Substitutions in a minibinder against a four-helix bundle protein

The target was a four-helix bundle protein from a Marinimicrobia bacterium.

Target sequence: MASFKELEVFKLSVQYVKSIYQITKSYPKEEKYGLISQLRDAAIGIPPCIAESTGRRTANDRKHFIDIALASLYETHSQLIVSEALEYIAKERLNNAEPFIEKLKAKLIAYQNSIKDRPSST

Starting binder sequence: MNVRLAKKALRALREVLKAAIEANDRELVRLVVDVYRTLVENMSESYRRDALRKLRRVWERMPRETREMPQFREVEELLREYQ

Co-folded model of the target and the binder:
Amino acid sequence: MASFKELEVFKLSVQYVKSIYQITKSYPKEEKYGLISQLRDAAIGIPPCIAESTGRRTANDRKHFIDIALASLYETHSQLIVSEALEYIAKERLNNAEPFIEKLKAKLIAYQNSIKDRPSST
Amino acid sequence: MNVRLAKKALRALREVLKAAIEANDRELVRLVVDVYRTLVENMSESYRRDALRKLRRVWERMPRETREMPQFREVEELLREYQ
């Protein structure tokens, strides 16, 4: 059973995947295997990392998967900045996305800080 | 699309779906269904069919009372779209 914090970070990560797919729909087709693929792959990797964190036993293992999720989030943010520089998205669109990215980052860090060892099966 | 990664994402979405239904969080159910649809639309027919079969199995294991709730009808709608 997922805790409230686990469900909250899951929800935000799924919202982010939706946003990345929506944003990248308008990219030029020559980016299909470039920025489109890179953004989408990094974003869809975030929910599984959270799931791994909920299923692992030790706090170190669990926190490691949140580090991977955070790295993927940073990657998407960097690539959105590149997308705006290439004029694939407007500056306004990037500015509107960044508060959500910061919120997801903060919630992932807060979740990570709350992580403890799971009890051994008995 | 990285199919291995997409399969992991779809599995995570099925787990989130179970939790969202248990919590009666219709907004989260709708969000999960939307993203699941988006991911399977970007997959080949065989991978899409497999992903939907696994979603149908999760859904069909739920109580009939749950499956008849109007706030969760988006799950049934997705499964019917890709029979």
């Amino acid at each position: 059973m997922a805790s409230f914090k686990e469900l909250e970070v899951f929800k935000l990560s799924v919202q982010y995947v939706k946003s990345i797919y929506q944003i990248t729909k308008s990219y030029p087709k020559e980016e299909k295997y470039g920025l489109i693929s890179q953004l989408r792959d990094a974003a869809i990797g975030i929910p599984p990392c959270i799931a791994e964190s909920t299923g692992r036993r030790t706090a170190n293992d669990r926190k490691h998967f949140i580090d991977i999720a955070l790295a993927s989030l940073y990657e998407t943010h960097s690539q959105l900045i590149v997308s705006e520089a290439l004029e694939y998205i407007a500056k306004e669109r990037l500015n509107n996305a960044e508060p959500f990215i910061e919120k997801l980052k903060a919630k992932l860090i807060a979740y990570q800080n709350s992580i403890k060892d799971r009890p051994s099966s008995t | 699309m990285n199919v291995r990664l997409a399969k992991k994402a779809l599995r995570a979405l099925r787990e989130v779906l179970k939790a969202a239904i248990e919590a009666n969080d219709r907004e989260l159910v709708r969000l999960v269904v939307d993203v699941y649809r988006t991911l399977v639309e970007n997959m080949s027919e065989s991978y899409r069919r497999d992903a939907l079969r696994k979603l149908r199995r999760v859904w069909e294991r739920m109580p009939r009372e749950t499956r008849e709730m109007p706030q969760f009808r988006e799950v049934e709608e997705l499964l019917r779209e890709y029979q």

All structures and binding effects described here were predicted by computation, and none was measured.

Round 1 applied p.Asn2Leu/p.Ala12Leu to the starting binder, the first parent sequence. Binder Asn2, in a loop, had a backbone hydrogen bond to target Asp41, and binder Ala12, in helix 1, touched target Pro47. Predicted affinity fell sharply, and the pair was dropped. The variant could not be placed reliably, leaving no contacts to explain the loss.

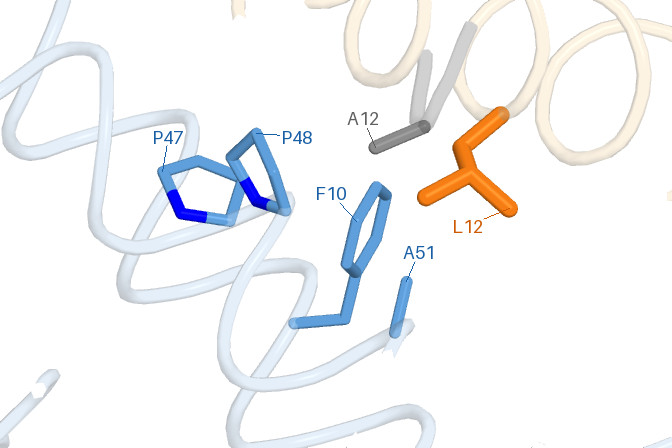
p.Ala12Leu (old side chain gray, new one orange) with target Phe10, Pro47, Pro48 and Ala51 (blue). Dashes in these pictures mark polar contacts in a single prediction; the text goes by what most predictions agree on, which may be fewer bonds.

Round 2 made p.Leu39Phe in helix 2, where the leucine rested against target Tyr21. It was predicted to be strongly deleterious and was discarded. The phenylalanine reached target Val17, Tyr21 and Ile44, but binder Ala9, Ala12 and Val35 lost contact with target Ile44, Pro47 and Val17, respectively. The larger ring may have wedged the helices apart.

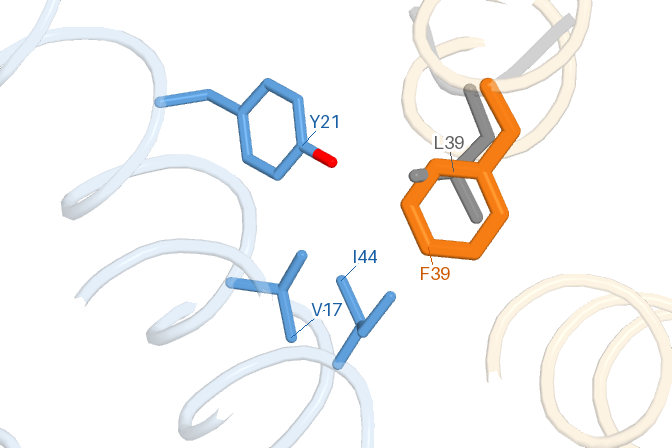
p.Leu39Phe with target Val17, Tyr21 and Ile44.

Round 3 tried p.Asn2Leu/p.Leu31Lys, changing the partner of target Asp41 and a helix 2 leucine that lay on target Val14 and Gln15. The variant was far less likely to bind, by the model, and was not kept. No dependable complex emerged. A charge beside a valine could be costly, though either substitution might have been responsible.

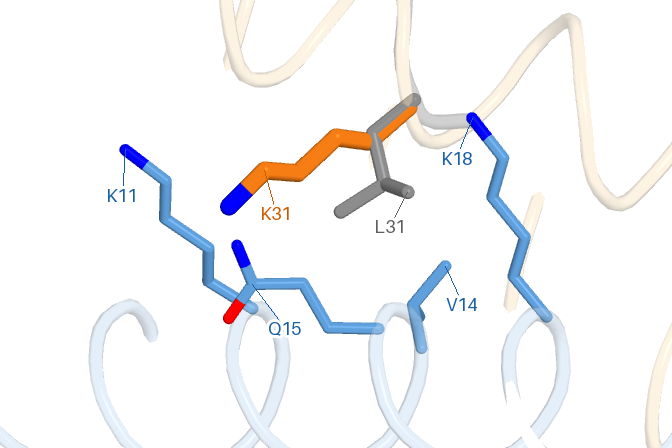
p.Leu31Lys overlaid on the parent pose, with target Lys11, Val14, Gln15 and Lys18.

Round 4 introduced p.Leu5Ser in helix 1, where the leucine covered target Asp41, Ile44 and Gly45. Predicted affinity fell steeply, so leucine stayed. The binder's placement became uncertain. A small, polar serine probably could not cover the surface that glycine leaves open on a helix.

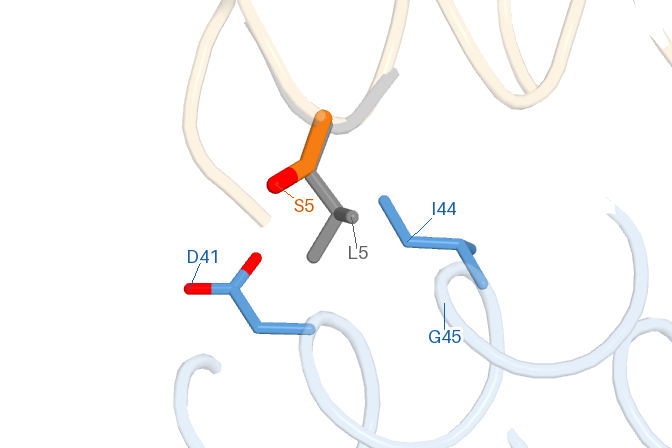
p.Leu5Ser overlaid on the parent pose, with target Asp41, Ile44 and Gly45.

Round 5 tested p.Leu28Phe, at a helix 2 position touching target Leu7 and Lys11. It was predicted to be beneficial and entered the parent sequence. The ring kept both partners, while binder Ala12 shifted from target Pro47 to Phe10 and binder Ala9 lost target Ile44. A broader side chain may have better covered the target leucine and the hydrocarbon stem of the lysine.

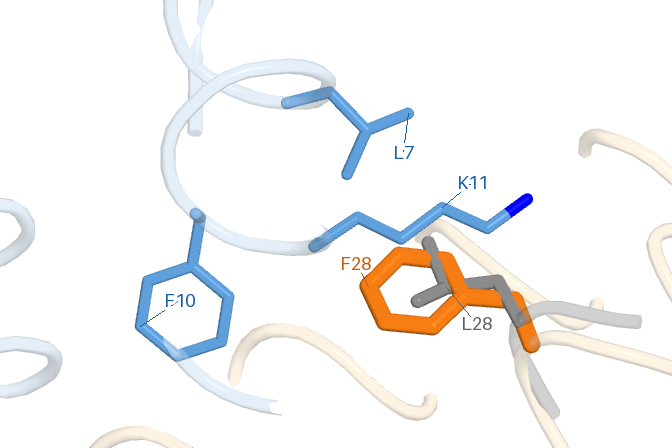
p.Leu28Phe with target Leu7, Phe10 and Lys11.

Round 6 made p.Phe28Leu/p.Leu31Glu. Binder Phe28 had touched target Leu7 and Lys11, and binder Leu31 now lay against target Val14, Gln15 and Lys18. The model rated binding much less likely, and the parent sequence stood. No reliable arrangement was found. Besides undoing the previous gain, the pair probably put a carboxylate against a nonpolar surface.

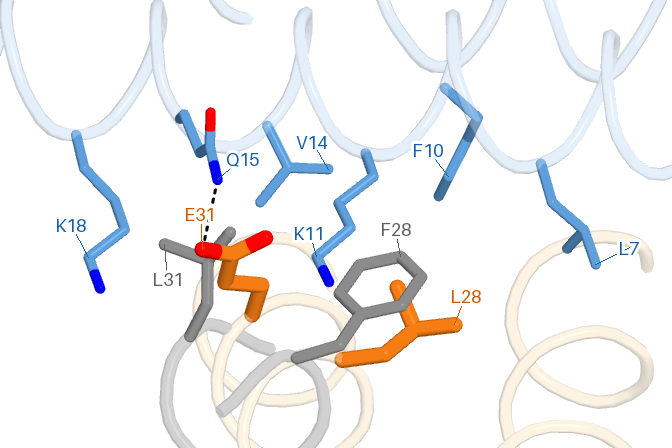
p.Phe28Leu/p.Leu31Glu with target Leu7, Phe10, Lys11, Val14, Gln15 and Lys18.

In round 7, p.Asn2Tyr/p.Asp34Pro replaced the hydrogen-bond partner of target Asp41 and a helix 2 aspartate salt-bridged to target Lys18. The pair was predicted to be highly deleterious and was dropped. The binder had no well-defined position. Proline removes the charge and tends to break helices, a plausible cause that was not tested alone.

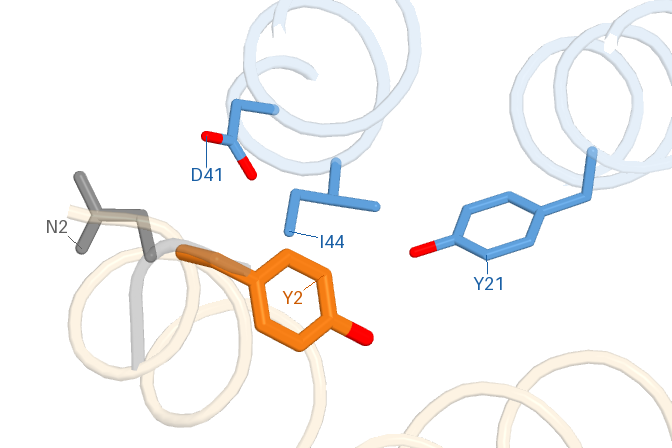
p.Asn2Tyr overlaid on the parent pose, with target Tyr21, Asp41 and Ile44.

Round 8 tried p.Leu31Tyr/p.Asn42Phe in helix 2. The leucine sat on target Val14, Gln15 and Lys18, while the asparagine only grazed target Tyr21 and Arg40. Predicted affinity fell a long way, and neither was retained. Without a trustworthy structure, crowding by the rings remained a guess.

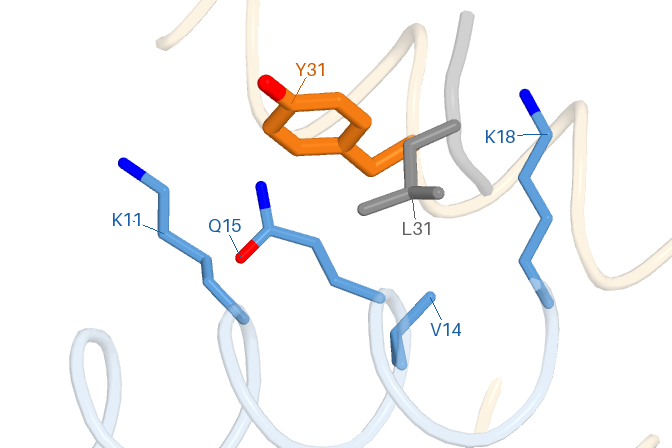
p.Leu31Tyr with target Lys11, Val14, Gln15 and Lys18.

Round 9 made p.Thr38Ser, where the helix 2 threonine leaned on target Tyr21. By the model, this variant was far less likely to bind, and it was set aside. It could not be positioned with confidence. Losing a methyl group may have loosened a region with little other hold on the target.

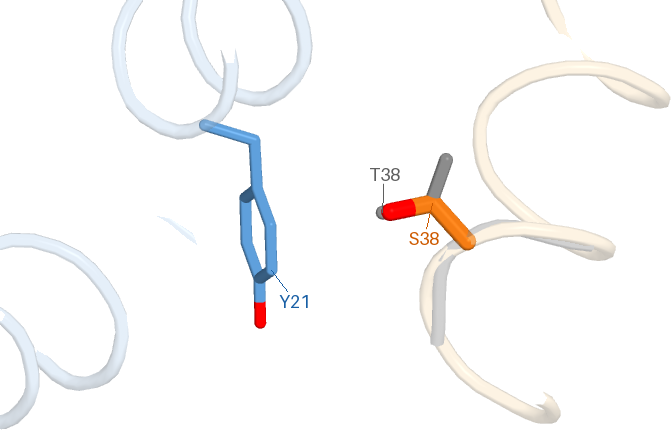
p.Thr38Ser overlaid on the parent pose, with target Tyr21.

Round 10 tested p.Thr38Ser/p.Asn42Asp, changing that same threonine and the asparagine that brushed target Tyr21 and Arg40. Predicted affinity rose, and both substitutions joined the parent sequence. Binder Ser38 still touched target Tyr21, while binder Asp42 lay against that ring, hydrogen-bonded to it and formed a salt bridge with target Arg40. Binder Ala9 regained target Ile44, and binder Phe28 reached target Phe10. Only the aspartate distinguished this variant from round 9, so its polar contacts probably anchored the region. Whether serine contributed anything was unresolved.

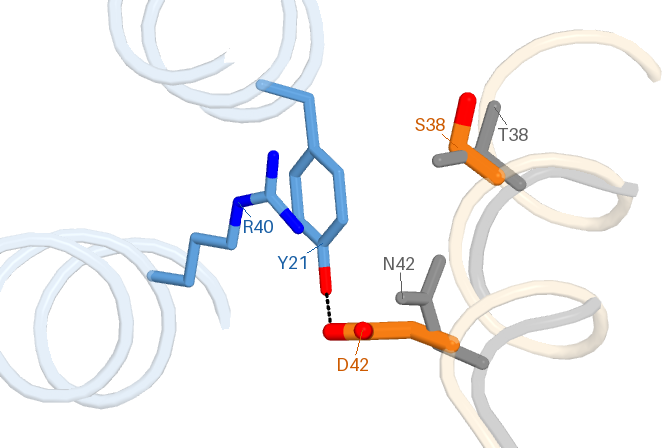
p.Thr38Ser/p.Asn42Asp with target Tyr21 and Arg40.

Round 11 introduced p.Leu5Tyr/p.Leu31Ala. The first leucine had covered target Ile44 and Gly45, and the second target Val14, Gln15 and Lys18. A strongly deleterious effect was predicted, and the pair was discarded. The complex was too uncertain to interpret. Tyrosine may have been too bulky, alanine too small, or both.

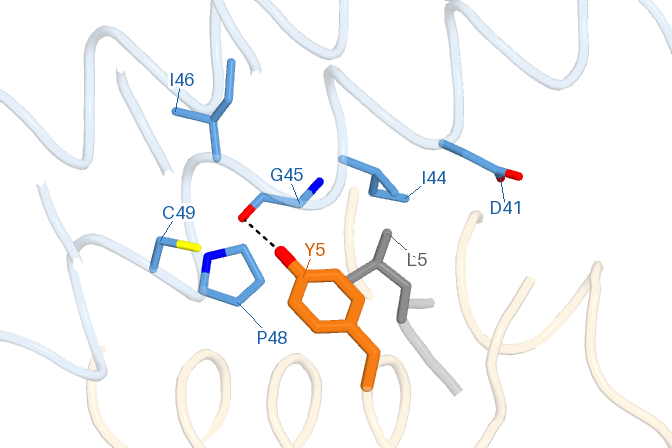
p.Leu5Tyr with target Asp41, Ile44, Gly45, Ile46, Pro48 and Cys49.

Round 12 made p.Met1Thr/p.Ala12Val. Binder Met1, in the opening loop, skimmed target Tyr21, Ser37 and Asp41, and binder Ala12 touched target Phe10. The pair was predicted to be neutral and was not adopted. Threonine stayed in faint contact with target Ser37 and Asp41, while valine reached target Phe4, Phe10, Pro48 and Ala51. Binder Asp34 settled against target Lys18, but binder Ala9 lost its packing and binder Asp42 its hydrogen bond. Gains and losses may have cancelled.

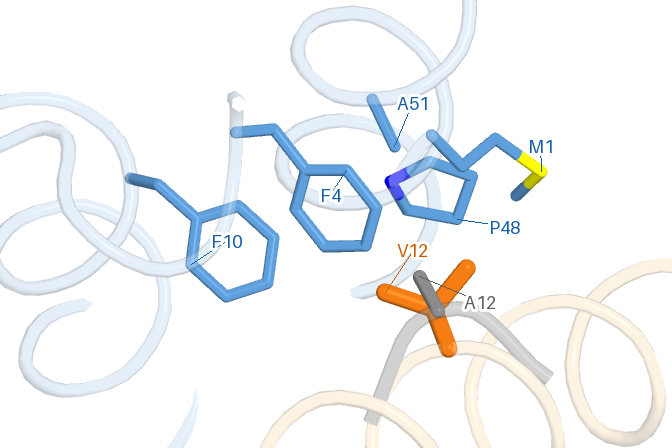
p.Ala12Val with target Met1, Phe4, Phe10, Pro48 and Ala51.

In round 13, p.Leu5Ile/p.Leu31Met again replaced the leucines over target Ile44 and Gly45 and over target Val14, Gln15 and Lys18. Computed affinity fell sharply, so both leucines remained. Isoleucine missed target Gly45 and methionine missed target Lys18, although binder Phe28 gained target Val14. Since both replacements were hydrophobic, shape seemed to matter at one or both sites.

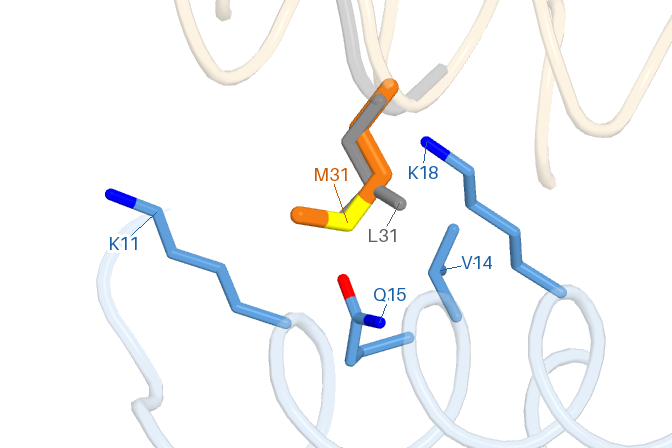
p.Leu31Met with target Lys11, Val14, Gln15 and Lys18.

Round 14 tried p.Ala12Met/p.Asp42Ser, altering the alanine beside target Phe10 and the aspartate that held target Tyr21 and Arg40. The variant was less likely to bind, by the model, and was dropped. Methionine spanned target Phe10, Pro47 and Pro48, and binder Lys8 gained a salt bridge to target Glu52. However, serine scarcely reached the aspartate's partners, and binder Ala9 lost its packing. Losing the polar anchor probably outweighed the additions.

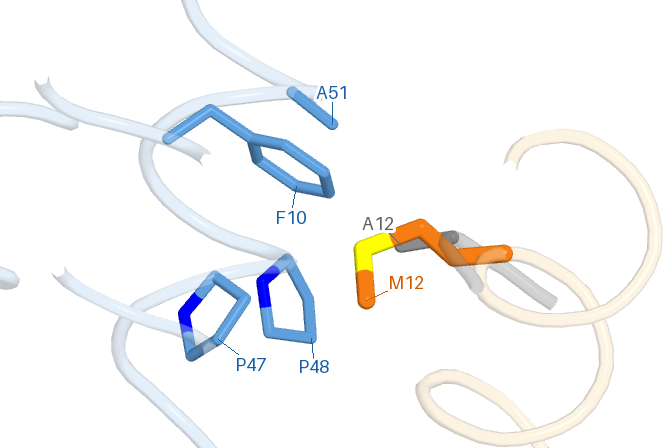
p.Ala12Met with target Phe10, Pro47, Pro48 and Ala51.

Round 15 tested p.Leu31Ile/p.Ser38Thr. The leucine had contacted target Val14, Gln15 and Lys18, and the serine target Tyr21. The pair was predicted to be severely deleterious and was not kept. The binder adopted a different pose, in which neither new residue consistently met the target. Threonine had been compatible with earlier parent sequences, which cast suspicion on isoleucine's branching near the backbone without isolating it.

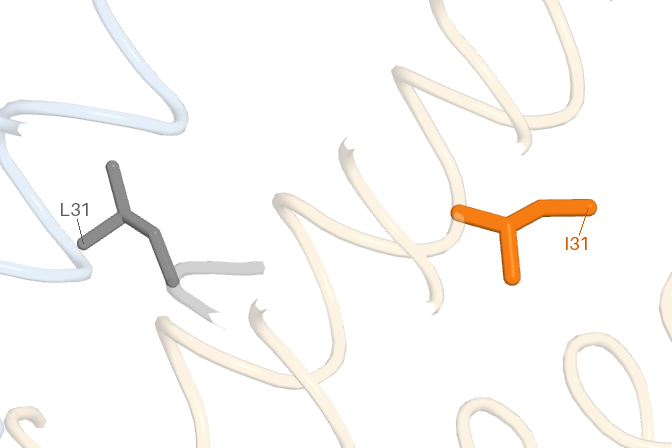
p.Leu31Ile with the parent binder overlaid on the new pose and no target residue near enough to draw.

Round 16 made p.Ala9Met in helix 1, where the alanine touched target Ile44 and Pro48. Predicted affinity was essentially unchanged, and alanine stayed. Methionine kept both partners and added target Val17 and Pro47. There was apparently room for a flexible chain, but the contacts did not explain why it brought no gain.

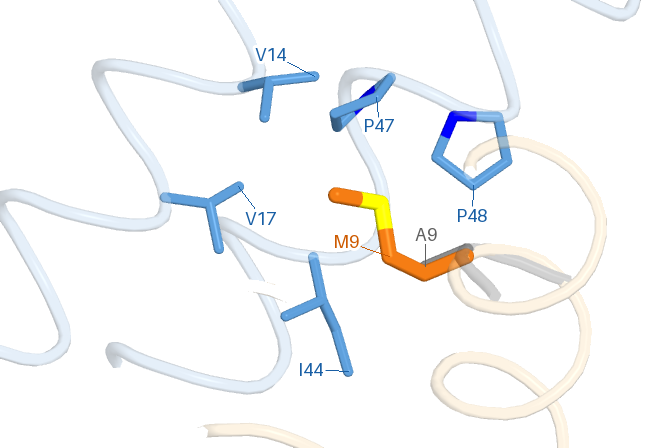
p.Ala9Met with target Val14, Val17, Ile44, Pro47 and Pro48.

Round 17 introduced p.Met1Pro/p.Lys8Tyr. The methionine had lightly brushed target Tyr21, Ser37 and Asp41, and the helix 1 lysine lay on target Pro48. Binding became far less likely in the model, and the parent sequence stood. Proline made no lasting contact, while tyrosine kept target Pro48 and hydrogen-bonded to target Glu52. Binder Asp42 stopped packing against target Tyr21, but these modest changes did not readily explain so large a loss.

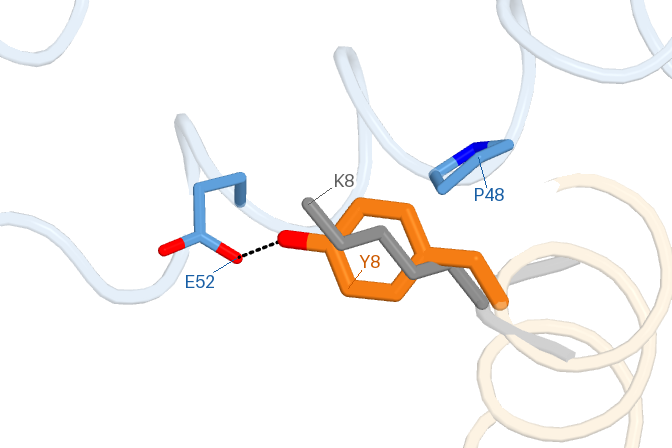
p.Lys8Tyr with target Pro48 and Glu52.

In round 18, p.Val16Leu/p.Asp34Met changed a helix 1 valine on target Phe10 and the aspartate paired with target Lys18. Predicted affinity fell heavily, and both were rejected. No convincing placement resulted. Removing the salt bridge or crowding the target phenylalanine could each have contributed.

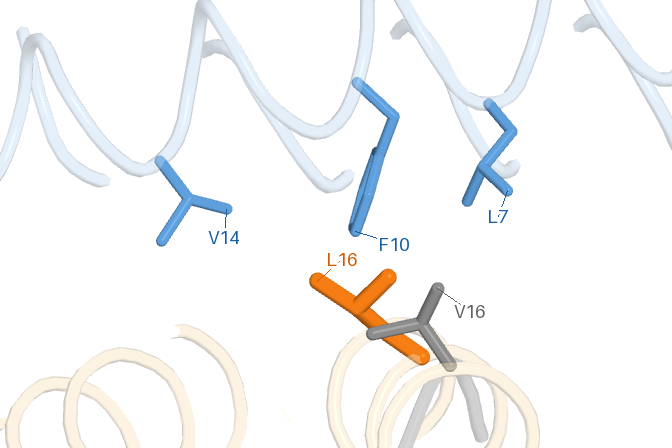
p.Val16Leu with target Leu7, Phe10 and Val14.

Round 19 tried p.Ala9Gly/p.Leu31Val, at the alanine facing target Ile44 and Pro48 and the leucine facing target Val14, Gln15 and Lys18. The pair was predicted to be strongly deleterious and was discarded. Glycine hardly reached target Pro48, and valine fell short of target Lys18. Binder Phe28 traded target Phe10 for Val14, and binder Asp34 gained packing against target Lys18, while binder Leu5 and Asp42 lost packing against target Ile44 and Tyr21, respectively. The smaller residues probably left the interface underfilled, and glycine may have weakened helix 1.

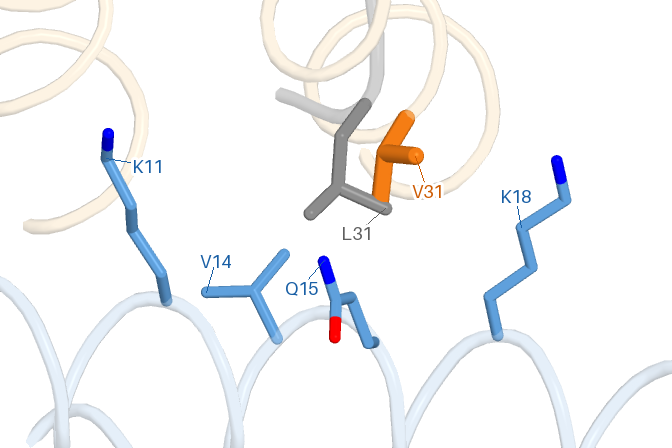
p.Leu31Val with target Lys11, Val14, Gln15 and Lys18.

The best design was the parent sequence from round 10, carrying p.Leu28Phe/p.Thr38Ser/p.Asn42Asp. By the model, it was far more likely to bind than the starting binder, and its interface was predicted with confidence.

Final binder sequence: MNVRLAKKALRALREVLKAAIEANDREFVRLVVDVYRSLVEDMSESYRRDALRKLRRVWERMPRETREMPQFREVEELLREYQ

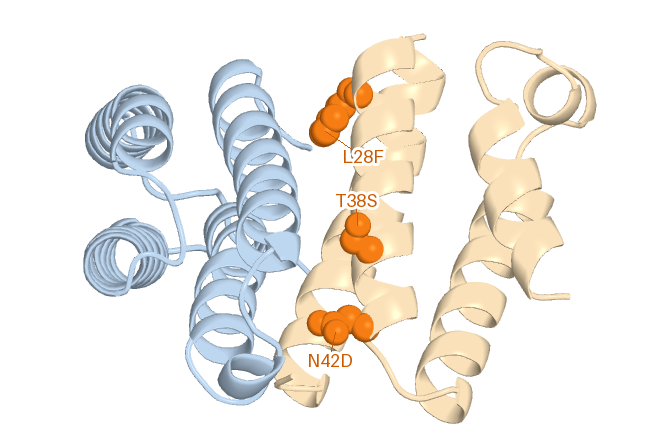
The whole final complex, with the target pale blue, the binder pale orange and the side chains that differ from the start as orange spheres.

The predictions favored a closely fitted hydrophobic face across two binder helices. On helix 1, binder Leu5 and Ala9 covered target Ile44, Gly45 and Pro48, while binder Ala12, Leu13 and Val16 met target Phe10 and Val14. On helix 2, binder Leu31, Val35 and Leu39 followed the target helix from Val14 to Tyr21. An aromatic ring was favored over leucine at binder position 28, beside target Phe10 and Lys11. Acidic residues bordered this face, with binder Asp25, Asp34 and Asp42 pairing with target Lys11, Lys18 and Arg40, respectively. Of these, the evidence was clearest for binder Asp42, which also hydrogen-bonded to target Tyr21.

The predictions disfavored serine at binder position 5, phenylalanine at 39, and serine at 38 without aspartate at 42. Every variant that replaced binder Asn2, Leu5, Leu31 or Asp34 fared far worse, so these were best retained, although among them only Leu5 was changed alone. Larger side chains at binder positions 9 and 12 added contacts without any predicted gain for the variants carrying them, suggesting that preserving the fit and the polar anchor mattered more than touching more of the target.